# Shaping a nanobody against a pentapeptide repeat protein

Our target is a pentapeptide repeat-containing protein from Actinomycetota, possibly a single domain of it. The site lies mostly on loops, and our binder is a 120-residue nanobody.

Here is the target: MRSYKLLAVTAAGLLALSGCATAGSDTPNAQEGSVVNGCKIQPNTDCKGAKLAGADLHDANLSGANLEGADLTGTNLMSSNLTNANLSGAKVWYTDLQSADLTGAKTTGAEFANANLIHATCPDGSEAVNSQCPNV

And here is our starting design: QVQLVESGGGLVQPGGSLRLSCAASGFTFSSYFMSWVRQAPGEGFEWVSSIAWDGFTLDGDSAKGRFTTSRDDAKNTLYLQMSNLQPEDTGVYYCATSRYGMGIGTFESWGQGTQVTVSS

Computed backbone of the complex, before any changes:
Amino acid sequence: MRSYKLLAVTAAGLLALSGCATAGSDTPNAQEGSVVNGCKIQPNTDCKGAKLAGADLHDANLSGANLEGADLTGTNLMSSNLTNANLSGAKVWYTDLQSADLTGAKTTGAEFANANLIHATCPDGSEAVNSQCPNV
Amino acid sequence: QVQLVESGGGLVQPGGSLRLSCAASGFTFSSYFMSWVRQAPGEGFEWVSSIAWDGFTLDGDSAKGRFTTSRDDAKNTLYLQMSNLQPEDTGVYYCATSRYGMGIGTFESWGQGTQVTVSS
Repeated sequence: MRSYKLLAVTAAGLLALSGCATAGSDTPNAQEGSVVNGCKIQPNTDCKGAKLAGADLHDANLSGANLEGADLTGTNLMSSNLTNANLSGAKVWYTDLQSADLTGAKTTGAEFANANLIHATCPDGSEAVNSQCPNV
Repeated sequence: QVQLVESGGGLVQPGGSLRLSCAASGFTFSSYFMSWVRQAPGEGFEWVSSIAWDGFTLDGDSAKGRFTTSRDDAKNTLYLQMSNLQPEDTGVYYCATSRYGMGIGTFESWGQGTQVTVSS
């Protein structure tokens, strides 16, 4: 997977119209409908075991997605929709889930270590407290 | 105010090595993710690597096997040790920081960059 990139933050709004993909796999974030390591980023997608470490999936709609056993290490899932997603056994290490919606997600056996859950909605529908959810 | 100042770039022959440094100030360096990003001429940004506050590293495809990212929290400095450099590694290398995550989409501040040129 080629690295993705975003617009130049320090020069945003100039010629940094590039919130963007350049050269194939260089999209700044994986947009809905795109494929990241065989995982199509869309609702109800089947991405069991997907290798998504370091991917930029902010704002992605992954509602109902099968992410069982996926590697989400360092993945940017800020503001993503993970409602009813199957995260069973997923590796959620250093994952950015700020403001993500995990309502109804299955997390049995998932490894939540050093994940950012600030303002996330937890699987039980509650808002995360101190960047933590009751069942994670 | 956050400041990130990269250094250590330069001209090197193919197969050579460089060590980049990023001096950081204006924030609690030891609490932040730090990352390296590069931009080749005429191309977009490519994520190179990230390192968490506790030393955990995640490398992009271009860095695996050739580049090593480290941090020295006592000196507020991020390092990139590059080896076996090739012409396709030519570009401007940026240091970036984030409180909450790895990868380009999380970066809150960037440095000005340091030029690396690999050519005969």

Every structure and binding change we discuss is a computational prediction, unconfirmed by measurement. Numbering is sequential along each chain, without an antibody scheme.

At the outset, the binder's Phe33 in CDR1 and Ala52, Trp53, Asp54 and Phe56 in CDR2 gather around target Tyr94. CDR3 reaches target Gly74, Asn76, Asn116 and Ile118.

## 1. Y100R

When we introduce Y100R into CDR3, predicted binding is greatly weakened. The tyrosine rests against target Asn116 and Ile118, while the arginine variant cannot be placed reliably. Perhaps a long, charged side chain suits this patch poorly.

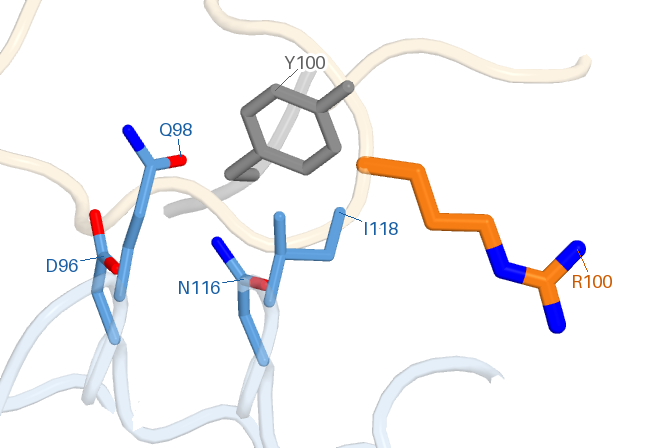
Y100R overlaid on the earlier pose, with the old side chain gray, the new one orange, and target residues including Asn116 and Ile118 blue. Dashes in these pictures mark polar contacts in a single prediction; the text counts only contacts that most of the models share.

## 2. M102F

With M102F in CDR3, the binder is expected to bind less tightly. Like methionine, phenylalanine lies against target Gly74, and it even adds a backbone hydrogen bond there. But the binder shifts, suggesting that a rigid ring fits less well than a flexible chain.

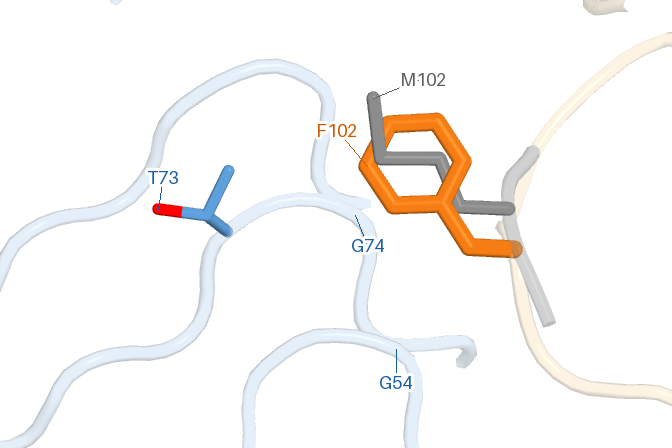
M102F beside target Gly54, Thr73 and Gly74.

## 3. I104A

If we apply I104A, binding is predicted to go up. This CDR3 isoleucine has no lasting contact, whereas alanine, in a shifted pose, makes a backbone-to-backbone hydrogen bond with target Gly54. A smaller side chain plausibly lets the main chains meet. We carry I104A forward.

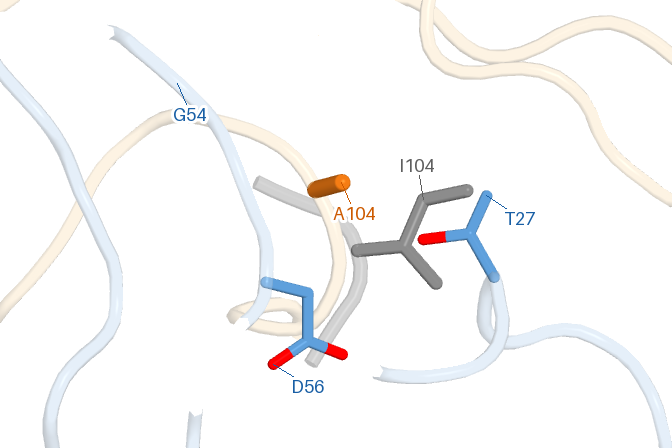
I104A near target Gly54 and Asp56, with the old binder overlaid on the new pose.

## 4. F107R

The F107R variant should bind about as well as the best design so far. The CDR3 phenylalanine has no consistent partner. With arginine, the binder moves and forms backbone hydrogen bonds to target Gly24 and Ser25. The contacts don't explain why this brings no gain, and Phe107 stays.

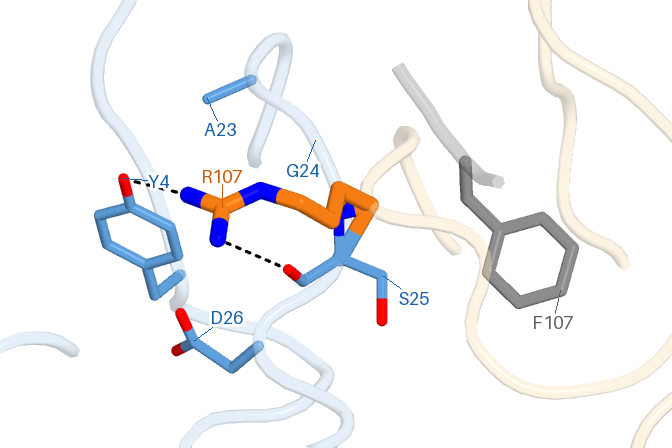
F107R with target Tyr4, Gly24 and Ser25.

## 5. A52N

In silico, the A52N variant's affinity declines sharply. Alanine in CDR2 sits against target Tyr94, and with asparagine no dependable pose emerges. There may be too little room beside that ring for a larger, polar group.

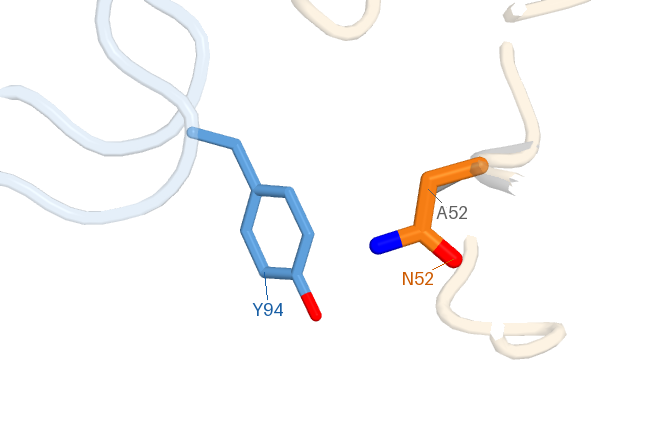
A52N overlaid on the earlier pose, beside target Tyr94.

## 6. D54W

D54W seems to diminish modelled affinity severely. This CDR2 aspartate both touches target Tyr94 and hydrogen-bonds to it, while tryptophan leaves the binder's placement uncertain. Replacing a compact hydrogen-bond acceptor with a bulky ring system probably disrupts that fit.

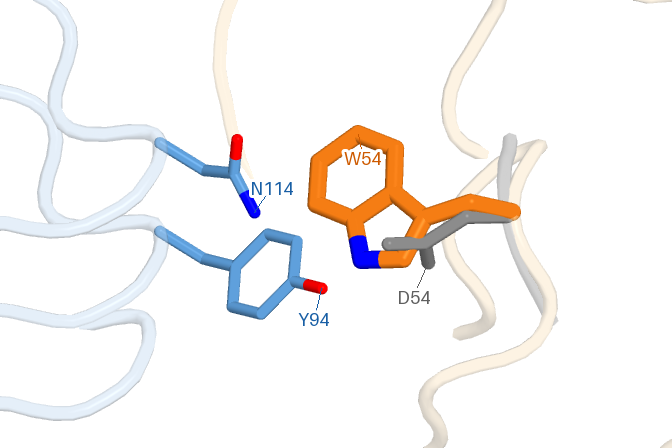
D54W overlaid on the earlier pose, near target Tyr94 and Asn114.

## 7. T106S

When T106S enters the best design so far, predicted binding improves. The CDR3 threonine leans on target Asn76, while serine only grazes target Asn76 and Asp96.

Now look elsewhere. The binder resettles, its Gly103 gains a backbone hydrogen bond with target Gly74, and its Phe45 and Trp53 meet target Tyr4 and Tyr94, respectively. Losing a methyl group may allow a better overall fit. We keep T106S.

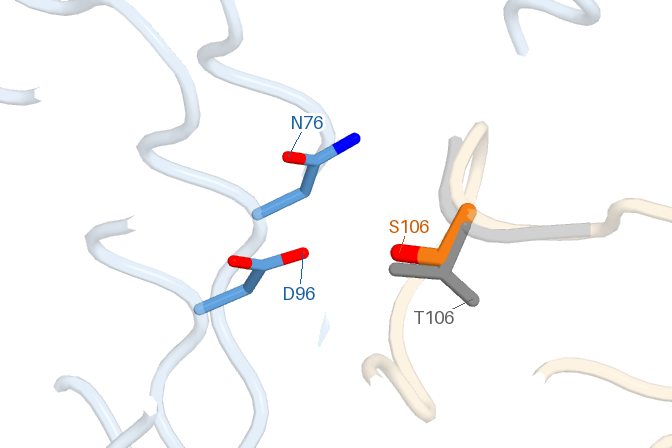
T106S near target Asn76 and Asp96, with the old binder overlaid on the new pose.

## 8. G103Q

With G103Q in CDR3, we expect much weaker binding. Glutamine reaches target Gly54 and Asn76, hydrogen-bonding to the former's backbone, and binder Ser106 bonds to target Asp96. But the pose changes, the backbone bonds from binder positions 103 and 104 disappear, and binder Met102 leaves target Gly74. Adding a side chain apparently displaces the loop.

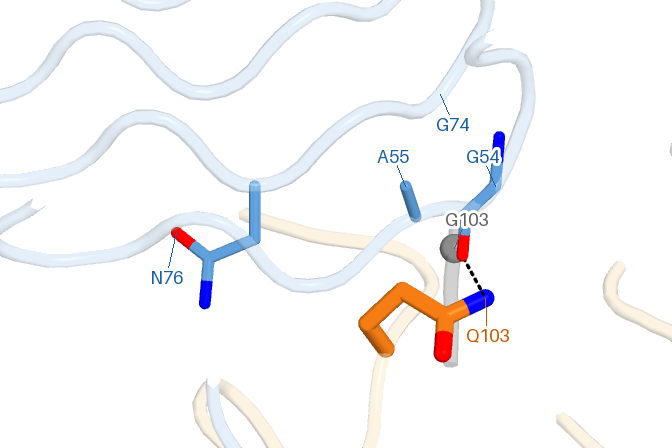
G103Q among target Gly54, Gly74 and Asn76.

## 9. Y100N

If we make Y100N, computed binding stays roughly flat. Tyrosine's packing against target Asn116 and Ile118 gives way to hydrogen bonding with that same Asn116. So the ring looks dispensable when a small, neutral amide can compensate. We stay with Tyr100.

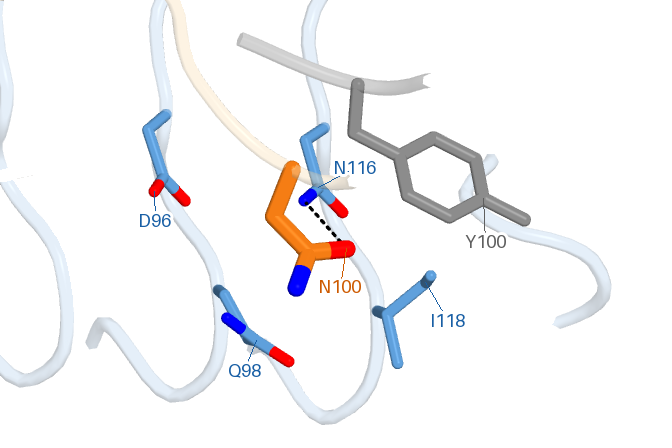
Y100N beside target Asn116 and Ile118.

## 10. D54F

The D54F variant should bind far less tightly than the best design so far, by prediction. Phenylalanine's side chain cannot reproduce aspartate's hydrogen bond to target Tyr94, and no convincing pose is found. As with tryptophan, aromatic bulk appears unwelcome here.

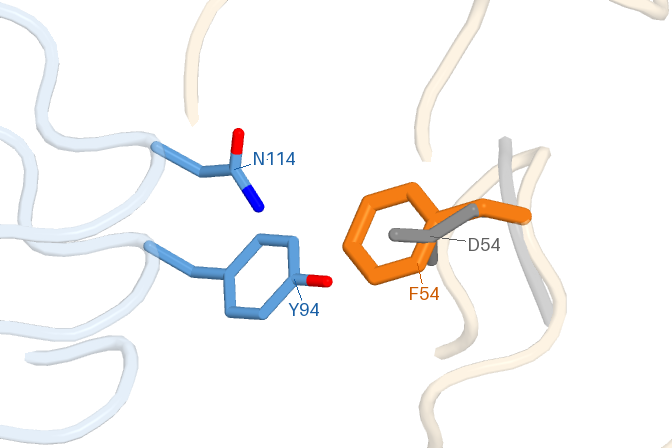
D54F overlaid on the earlier pose, near target Tyr94 and Asn114.

## 11. W53V

In silico, affinity falls steeply with W53V. The CDR2 tryptophan spans target Tyr94 and Asn114, whereas valine holds on to neither, presumably because it is too short. The binder also shifts, and its framework Trp110 loses target Tyr4.

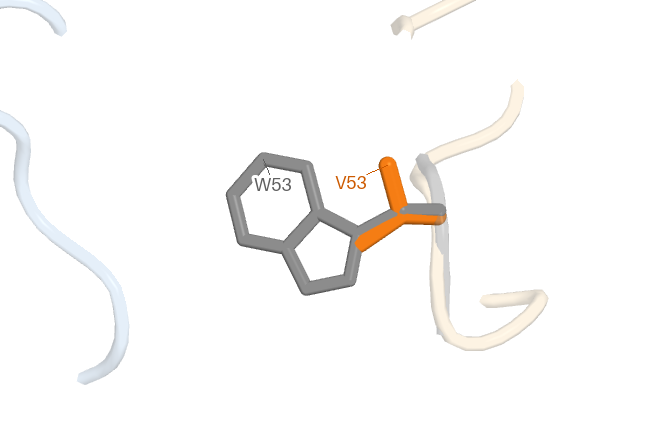
W53V with the old binder overlaid on the new pose and no target residue close enough to draw.

## 12. A104T

A104T appears to cut predicted affinity drastically. Alanine's backbone hydrogen-bonds to target Gly54 and Asn76, but threonine merely brushes target Asp56. As the pose changes, binder Gly103 loses its bond to target Gly74, and binder Phe45 and Met102 part from target Tyr4 and Tyr94. Threonine, like the original isoleucine, branches near the backbone, which may crowd this loop.

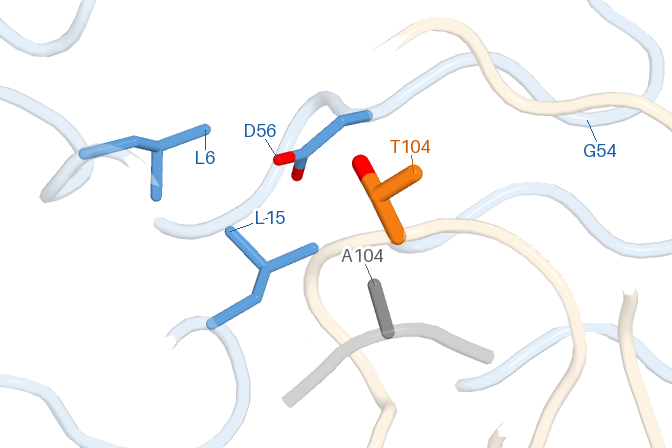
A104T with target Leu6, Leu15, Gly54 and Asp56.

## 13. F107Q

When we introduce F107Q into CDR3, modelled binding improves. Phenylalanine by now just skims target Tyr4. Glutamine hydrogen-bonds to it, and the binder's framework Trp47 comes against it too. The amide probably gives this tyrosine a polar partner, which arginine did not do in an earlier design. F107Q is carried forward.

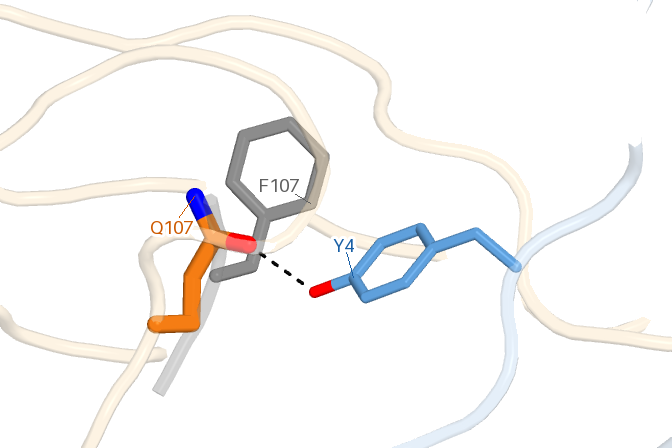
F107Q beside target Tyr4.

## 14. D54S

With D54S, the binder is expected to bind much less tightly. Serine preserves the hydrogen bond to target Tyr94 but gives up aspartate's packing. The binder moves, loosening framework contacts with target Arg2, Ser3 and Tyr4. The hydrogen bond alone does not seem sufficient.

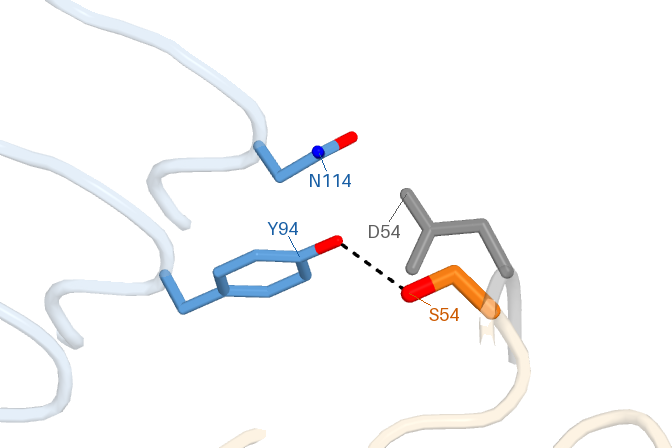
D54S near target Tyr94 and Asn114.

## 15. A104T

If we apply A104T again, now alongside Gln107, predicted binding goes down. This time threonine retains the backbone bond to target Gly54 and rests on target Asp56, which may soften the loss. Still, the binder shifts and sheds framework interactions with target Ser3, Tyr4 and Lys5, including a salt bridge.

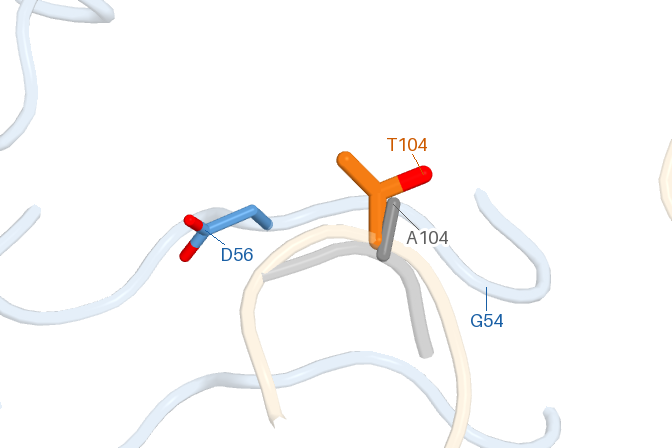
A104T near target Gly54 and Asp56, with the old binder overlaid on the new pose.

## 16. F56I

The F56I variant should, as modelled, bind less tightly than the best design so far. The CDR2 phenylalanine covers target Thr73, Trp93 and Tyr94, and isoleucine keeps only the last. Both side chains are hydrophobic, so the ring's breadth is probably what matters.

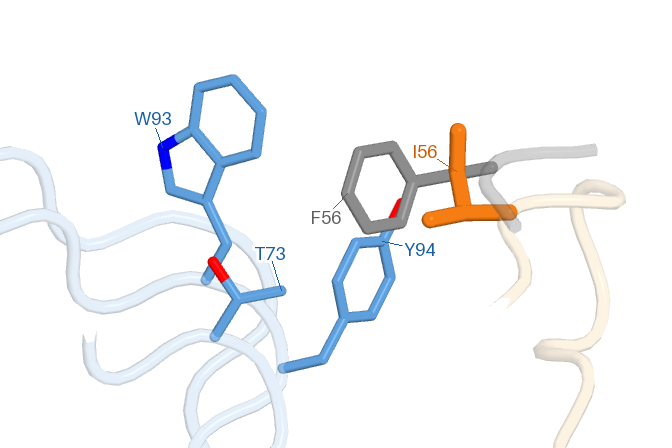
F56I beside target Thr73, Trp93 and Tyr94.

## 17. D54E

In silico, the D54E variant's affinity declines. Glutamate keeps aspartate's charge, along with its hydrogen bond and packing at target Tyr94. Yet the pose moves, and framework contacts with target Arg2, Tyr4 and Lys5 are lost. The extra methylene may push the binder out of register.

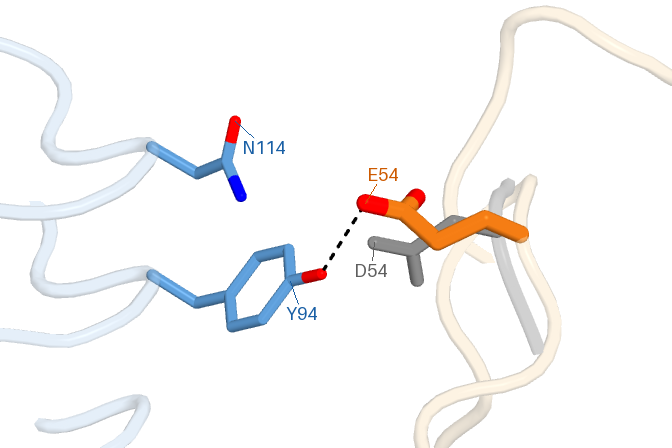
D54E near target Tyr94 and Asn114, with the old binder overlaid on the new pose.

## What this target wants

Our best design overall combines I104A, T106S and F107Q, and it is predicted to bind far better than the start, with a confidently modelled interface.

Here is its sequence: QVQLVESGGGLVQPGGSLRLSCAASGFTFSSYFMSWVRQAPGEGFEWVSSIAWDGFTLDGDSAKGRFTTSRDDAKNTLYLQMSNLQPEDTGVYYCATSRYGMGAGSQESWGQGTQVTVSS

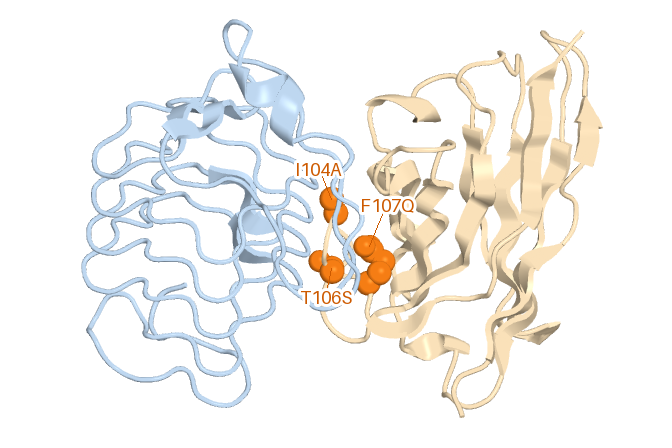
The final complex, with the target pale blue, the binder pale orange, and the side chains changed by I104A, T106S and F107Q as orange spheres.

So what do the predictions favor? Around target Tyr94, they favor a closely fitted CDR2: small Ala52, broad aromatics at Trp53 and Phe56, and the short carboxylate of Asp54, which outperforms every substitution tried there.

In CDR3, they favor flexible Met102 and small Gly103, Ala104 and Ser106, which seem to let the binder's backbone pair with target Gly54 and Gly74. Binder position 100 accepts tyrosine or asparagine opposite target Asn116.

At the target's N-terminus, they favor a neutral hydrogen-bonding partner, binder Gln107, for target Tyr4. The binder's framework Val37, Phe45, Trp47 and Trp110 also surround that tyrosine, and its Glu43 forms a salt bridge with target Lys5, though no trial tests these framework positions directly.

Finally, the predictions argue against arginine at binder position 100, added bulk at 52, 54 and 102 through 104, and trimming the CDR2 aromatics. And they favor judging the whole interface, because a new local contact can come with losses far away.